Scientist: The target is a bacterial ArsR family transcriptional regulator: MAKALDPHCRAFQSAIDLLARPWTGLILGLLQGGPLRFSELEERAQGVGAKTLSARLKELEARDVVARHVEAGPPVRVRYALTPRGQAFEGVAAAIERWGRVLVAEEAGPRAKTR

The starting nanobody, numbered sequentially along its chain, is: QVQLQESGGGLVQAGGSLRLSCVASGRDSHDFGMVWFRQAPGKERKFVAAIAKKVTALAESVKGRFTISRDNAKNTVHLQMNSLKPEDTAVYYCHSVRRRRRTMYWGKGTQVTVSS

Computed backbone of the complex, before any changes:
Amino acid sequence: MAKALDPHCRAFQSAIDLLARPWTGLILGLLQGGPLRFSELEERAQGVGAKTLSARLKELEARDVVARHVEAGPPVRVRYALTPRGQAFEGVAAAIERWGRVLVAEEAGPRAKTR
Amino acid sequence: QVQLQESGGGLVQAGGSLRLSCVASGRDSHDFGMVWFRQAPGKERKFVAAIAKKVTALAESVKGRFTISRDNAKNTVHLQMNSLKPEDTAVYYCHSVRRRRRTMYWGKGTQVTVSS
């Protein structure tokens, strides 16, 4: 019998849905060291197109995970930074990396099937 | 215009404690988040801790040793650093991301040196 999700399950699912979008985790990781320009993100996340990068940043802005900052002047400077909510991803990234190392180690050698 | 001023750095022996403060001066300081970064010589700047109204976050490397708190009446954020290690040696910067004003502010940094 299906049960309605409690608030903790909805929160977990919301995080999973966000991270399931391609490039989202990488963008968050790149911003953990502080603000970056769009071109710096594009360069460091080689393989992402500008349209996709822009879309992901807009989605992250809408969720208050990333903030876009414009400094007036010649020249106009635009930078993206993690908000405090976005910085909370650091612990999640570490946990994902630890689990990923386990998964790769399991695949690196022969495996006996277990039940 | 908002200015950020860090204080509380210094030299401490391993295992010791320091309390850093970041004071925001200027108007519109009541609705902002604050992030601490640190940068060791020759290394990239790294996230340490963050605080806003509904969230706190700590880097994995400092979890259990550092705590972050905010005193809204004084527009001040504190970073309590306990059980300090030599690898905590760095310049610590506070950084404010102002969503509504779409501006970024940095402090000038405060040096923390942890001797073995």

Colleague: Every structure and outcome here is a computed prediction, and none is a laboratory measurement.

Scientist: What happens when the binder takes G33L in CDR1 and A59P in CDR2?

Colleague: The pair gives a large predicted loss. Gly33 originally grazes the target's Pro84, and Ala59 its Glu90, but the variant has no reliable pose. Leucine adds bulk and proline restricts the backbone, so either could disturb the fit.

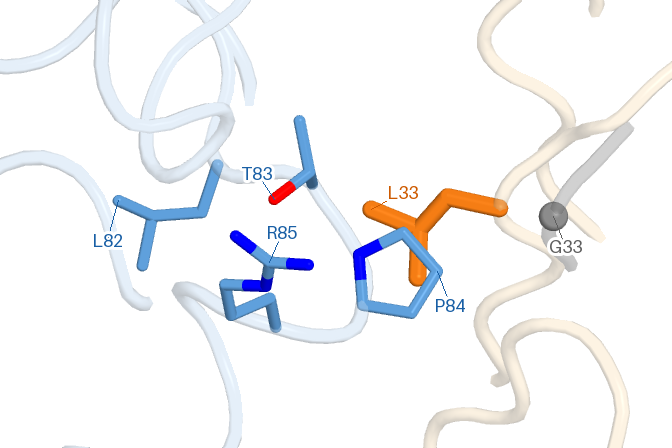
G33L, with the variant laid onto the earlier pose near target Leu82, Thr83, Pro84 and Arg85, shows the old side chain in gray, the new in orange and the target in blue. Throughout, dashed lines are the polar contacts of just the one model drawn; the text counts only contacts that most of the models share.

Scientist: How about H30K in CDR1 with T103L in CDR3?

Colleague: That step is predicted to be neutral. Neither residue at binder position 30 holds a steady contact. Leu103 gives up the backbone hydrogen bond between Thr103 and the target's His69, which suggests that bond is dispensable.

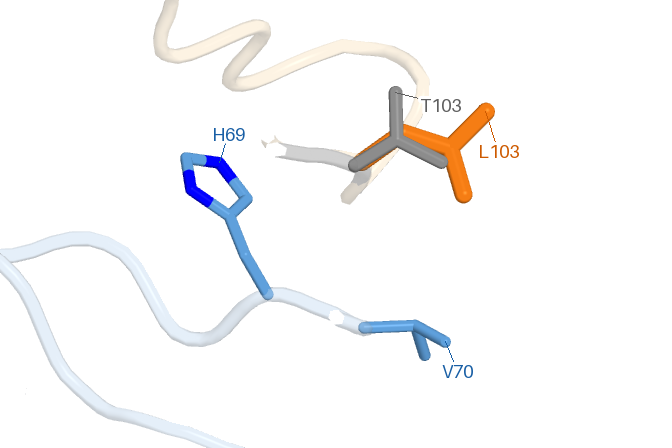
T103L is shown beside target His69 and Val70.

Scientist: And A50P with I51E, both in CDR2?

Colleague: They are strongly disfavored by the calculation. Ala50 rests against Pro84 and Gln87 on a target helix, while Ile51 only brushes Pro84. The variant cannot be placed with confidence. Proline may distort the backbone, or glutamate may put a charge where the fold needs a hydrophobic residue.

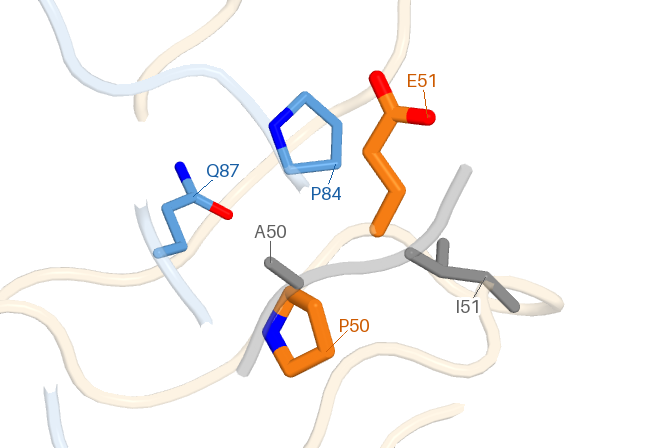
A50P and I51E are shown with target Pro84 and Gln87.

Scientist: What does L58F do alone in CDR2?

Colleague: It is predicted to impair binding. Leu58 hardly reaches the target's Glu90, yet phenylalanine leaves the pose uncertain. So faint a contact explains little; the ring may fit poorly within the nanobody itself.

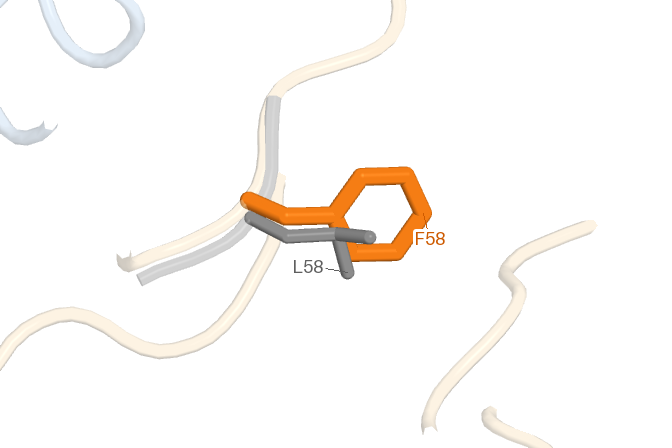
L58F is shown with no target residue close enough to draw.

Scientist: Suppose it is L58N instead, with R99K in CDR3?

Colleague: The calculation sees no real change. Asn58 stays at the fringe of the target's Glu90. Lys99 keeps the positive charge but loses the packing and salt bridge of Arg99 with target Asp64, so that ion pair seems to contribute little.

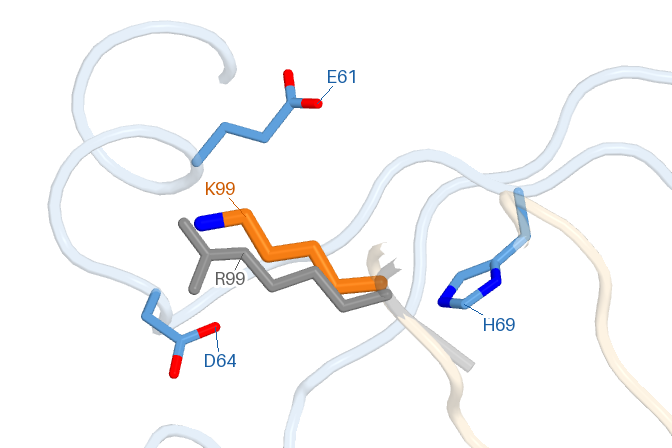
R99K is shown near target Glu61, Asp64 and His69.

Scientist: What about replacing the CDR3 arginines at 98 and 102, with R98S and R102I?

Colleague: The predicted effect is neutral. Ser98 skims the target's His69, as Arg98 does. Ile102 keeps a backbone-to-backbone hydrogen bond with target Val70 but drops the Glu61 salt bridge and the His69 bond. It also removes a positive charge near target Arg68, and binder Val97 gains contact with target Thr83, so these effects may cancel.

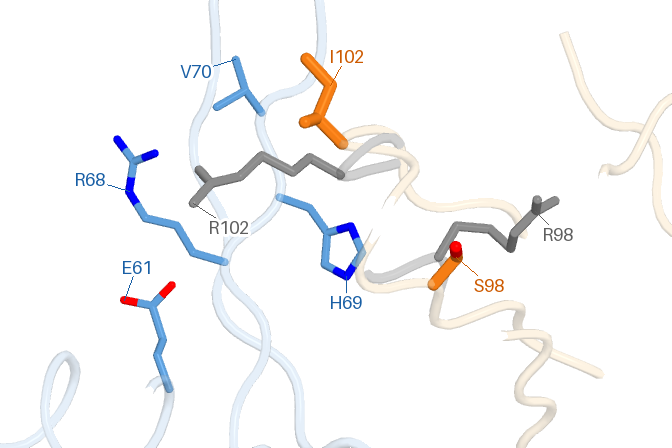
R102I and R98S are shown with target Glu61, Arg68, His69 and Val70.

Scientist: How do A57V in CDR2 and V97I in CDR3 fare?

Colleague: They bring a predicted gain and become the running best. Val57 sits against the target's Ala88, as alanine does, with more nonpolar surface. Ile97 trades valine's contact with target His69 for light touches on Ala67, Ala81, Leu82 and Thr83. Slightly larger hydrophobic groups may fill the space better, though neither mutation can be credited alone.

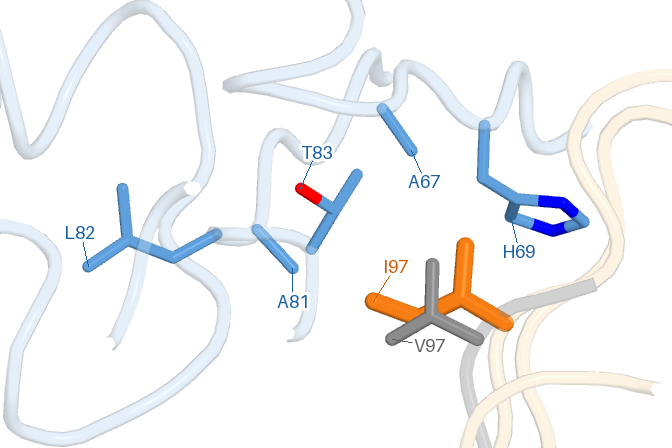
V97I is shown among target Ala67, His69, Ala81, Leu82 and Thr83.

Scientist: From there, what comes of V55L in CDR2 and M104F in CDR3?

Colleague: This pair is predicted to improve binding, and the running best takes both. Leu55 presses against the target's Pro84 and Arg85, which valine only grazes in the preceding design. Phe104 keeps methionine's contacts with target Pro35, His69, Arg79, Tyr80 and Ala81, and adds Ala67 and Arg68. A broad, flat ring plausibly suits the face of these strands, although Leu55 may share the credit.

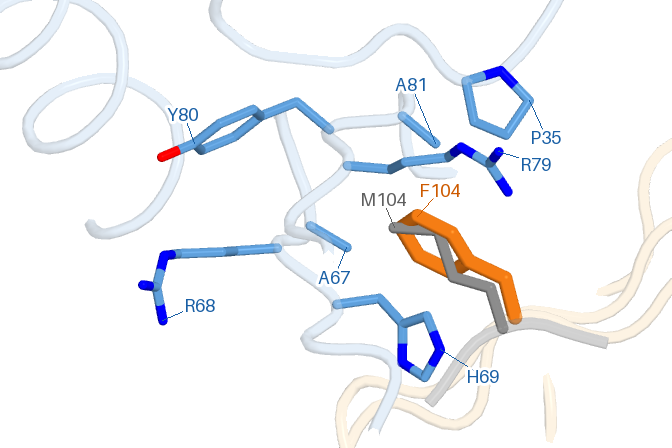
M104F is shown against target Pro35, Ala67, Arg68, His69, Arg79, Tyr80 and Ala81.

Scientist: What if R102K is the only mutation?

Colleague: It is predicted to be neutral, so arginine stays. The binder's Arg102 lies against target Glu61 and forms a salt bridge, whereas lysine makes a backbone hydrogen bond with His69 instead. The two arrangements appear about equally useful.

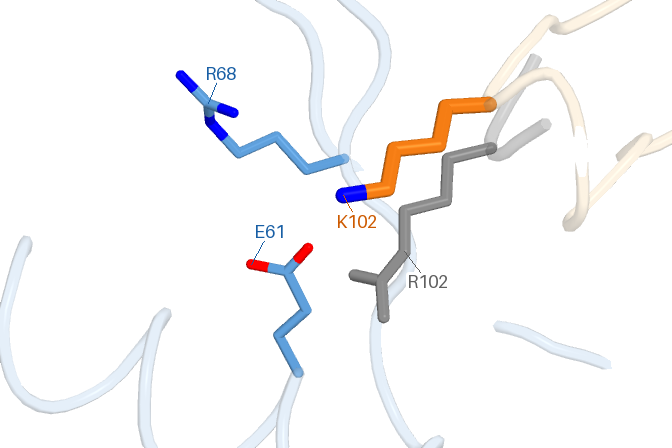
R102K is shown near target Glu61 and Arg68.

Scientist: And A50G with L55R, in CDR2?

Colleague: Together they are predicted to be highly deleterious. Ala50 and Leu55 both cover the target's Pro84, and no dependable pose remains without them. Glycine removes a packing methyl group, while arginine could bring a positive charge close to target Arg85. Either might be responsible.

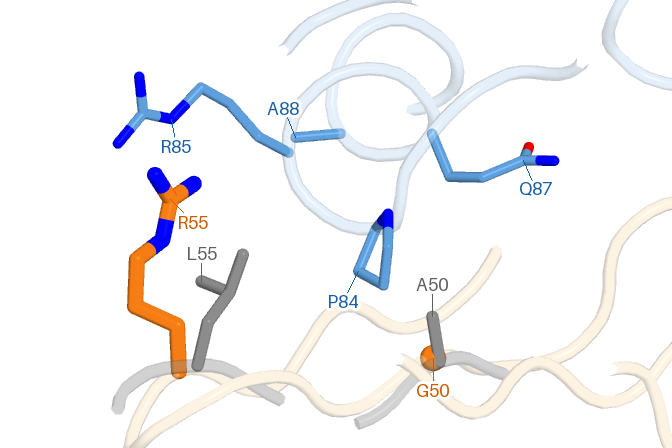
L55R and A50G are shown with target Pro84, Arg85, Gln87 and Ala88.

Scientist: What does G33L do without a partner mutation?

Colleague: It gives a predicted loss. Leucine makes more contact than glycine, lying against the target's Thr83 and Pro84, and binder Arg102 now sits near the like-charged target Arg68. The added bulk may push the binder into a less comfortable position.

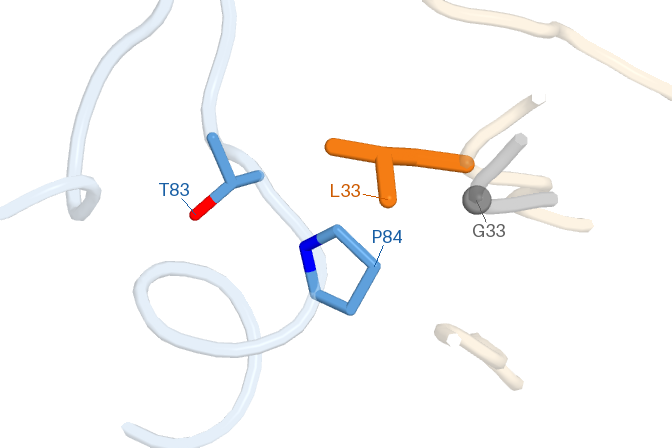
G33L is shown beside target Thr83 and Pro84.

Scientist: How about R99Y and T103A, both in CDR3?

Colleague: The calculation favors them, and they join the running best. Tyr99 gives up the salt bridge with the target's Asp64, and Ala103 touches target His69 more lightly than threonine does. The contacts don't explain the gain. Perhaps a less charged loop settles more easily, but the two mutations are not separated.

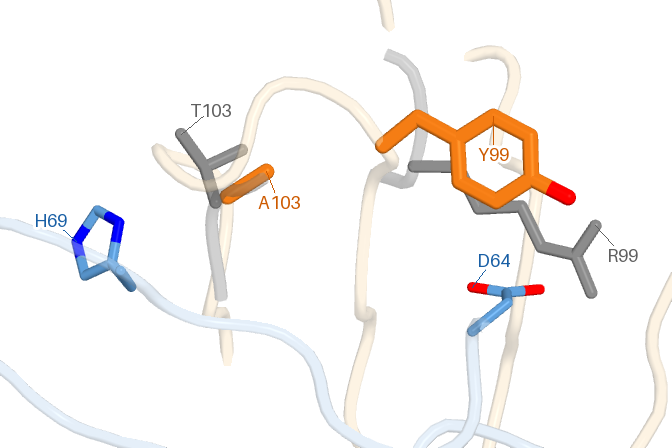
R99Y and T103A are shown with target Asp64 and His69.

Scientist: What follows from A59K in CDR2 with R102S in CDR3?

Colleague: That step is predicted to impair binding. Lys59 turns a faint contact with the target's Glu90 into packing and a salt bridge. Ser102 keeps the hydrogen bond with target His69 and adds one to the backbone of Arg68. These additions don't account for the loss, though exposed polar pairs often barely repay the cost of shedding water.

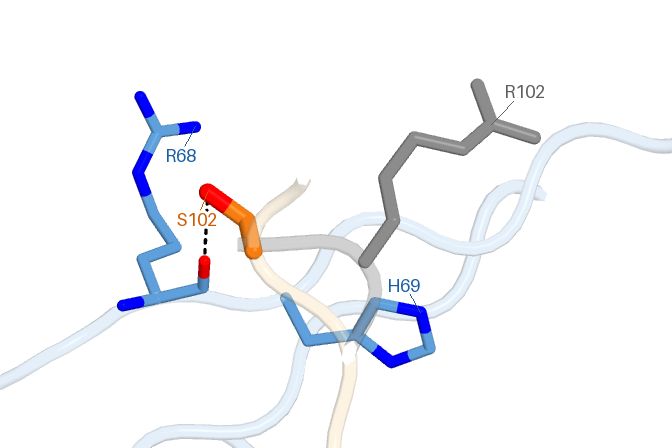
R102S is shown beside target Arg68 and His69.

Scientist: Does R102K behave differently now that the binder has Tyr99 and Ala103?

Colleague: No, its predicted effect is still neutral. Here Arg102 has a backbone hydrogen bond with the target's His69, while lysine just skims Arg68 and His69. That bond seems to matter little.

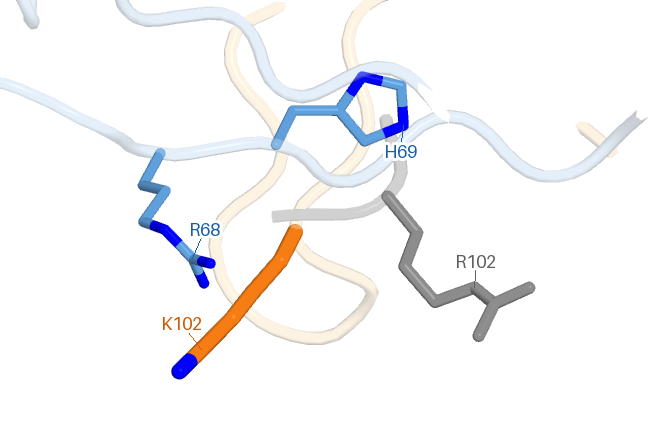
R102K is shown near target Arg68 and His69.

Scientist: What about M34N in CDR1 together with F104L in CDR3?

Colleague: The result is a large predicted loss. Of the broad patch under Phe104, leucine retains only the target's Pro35 and His69. Asn34 loses methionine's slight touch on target Pro84, and binder Ala50 loses its contact with Gln87. The missing ring is a plausible cause, but position 34 usually faces a nanobody's core, where asparagine could also do harm.

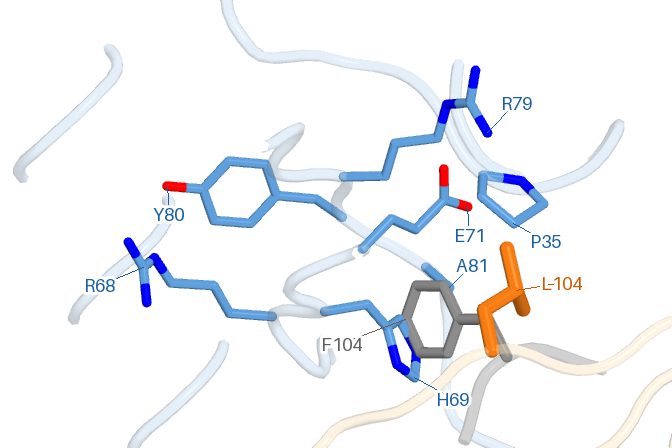
F104L is shown with target Pro35, Arg68, His69, Glu71, Arg79, Tyr80 and Ala81.

Scientist: And A52S alone, in CDR2?

Colleague: It is predicted to be beneficial and is carried into the running best. Serine rests on the target's Pro84 just as alanine does, so the contacts offer no explanation. Its hydroxyl might steady the loop while remaining small enough to fit.

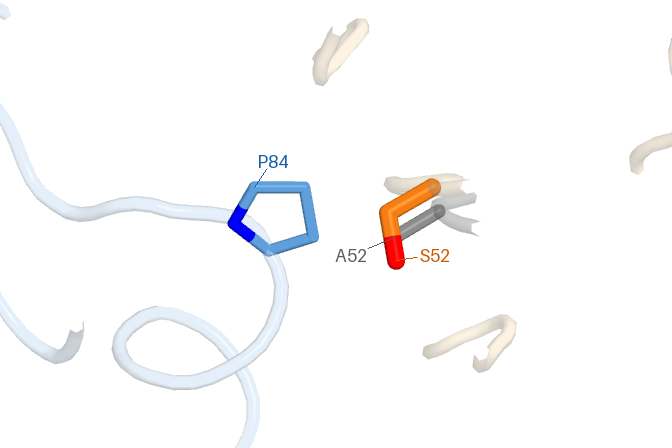
A52S is shown beside target Pro84.

Scientist: What happens with F32Y in CDR1 plus R102K?

Colleague: Predicted binding is essentially unchanged. Neither ring at binder position 32 keeps a steady contact. Lys102 retains the backbone hydrogen bond with the target's His69 and loses the Glu61 salt bridge, again suggesting that this ion pair is optional.

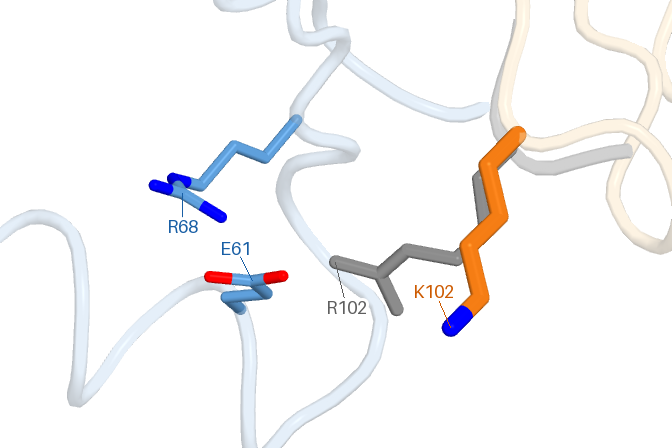
R102K is shown with target Glu61 and Arg68.

Scientist: How do L58H in CDR2 and Y99W in CDR3 turn out?

Colleague: They are heavily disfavored by the calculation. His58, like leucine, hardly reaches the target's Glu90. Tyr99 lightly touches target Asp64, Thr83 and Pro84, whereas tryptophan settles against Pro84. Meanwhile, binder Val35 loses contact with Gln87, and Phe104 with Arg68. The larger ring may displace the binder, though position 58 is also suspect, given the outcome with phenylalanine.

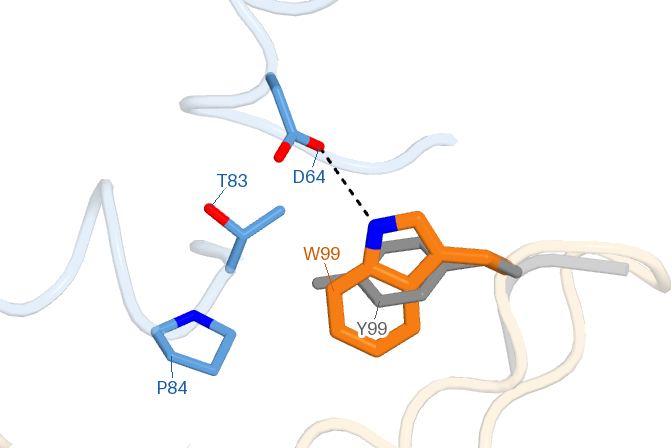
Y99W is shown near target Asp64, Thr83 and Pro84.

Scientist: Which design comes out best overall?

Colleague: The one carrying A52S, V55L, A57V, V97I, R99Y, T103A and M104F. It shows a large predicted gain over the start, and its modelled interface is confident. Its sequence is: QVQLQESGGGLVQAGGSLRLSCVASGRDSHDFGMVWFRQAPGKERKFVAAISKKLTVLAESVKGRFTISRDNAKNTVHLQMNSLKPEDTAVYYCHSIRYRRRAFYWGKGTQVTVSS

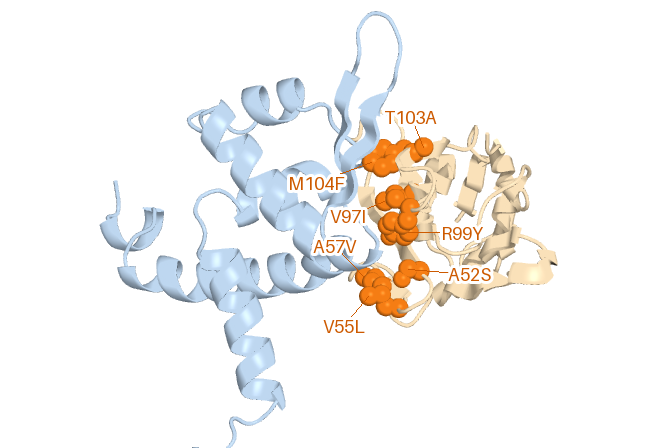
The final complex shows the target in pale blue, the binder in pale orange and the side chains that differ from the start as orange spheres.

Scientist: So what does this target want from a binder?

Colleague: The predictions favor close, mostly nonpolar packing on two surfaces. On the target's strands and neighboring loops, they favor an aromatic binder Phe104 spanning Pro35, Ala67 to His69 and Arg79 to Ala81, with a branched Ile97 against Ala67 and Thr83. Along the target's helix, they favor small Ala50 and Ser52 at Pro84, and aliphatic Leu55 and Val57 at Pro84, Arg85 and Ala88. Several of these arrive in pairs, so their individual worth is inferred.

Unchanged binder residues complete the modelled interface. Val35, Phe47 and Glu60 meet the target's helix around Gln87 and Glu90, while Phe37, Arg45, His95 and Trp106 meet its loop from Gly33 to Pro35.

The calculations show little reward for salt bridges from binder positions 59, 99 or 102. They favor keeping glycine over leucine at 33 and avoiding rings at 58. With less certainty, because the mutations come paired, they also argue against proline at 50 or 59, glycine at 50, charge at 51 or 55, asparagine at 34, tryptophan at 99 and losing the ring at 104.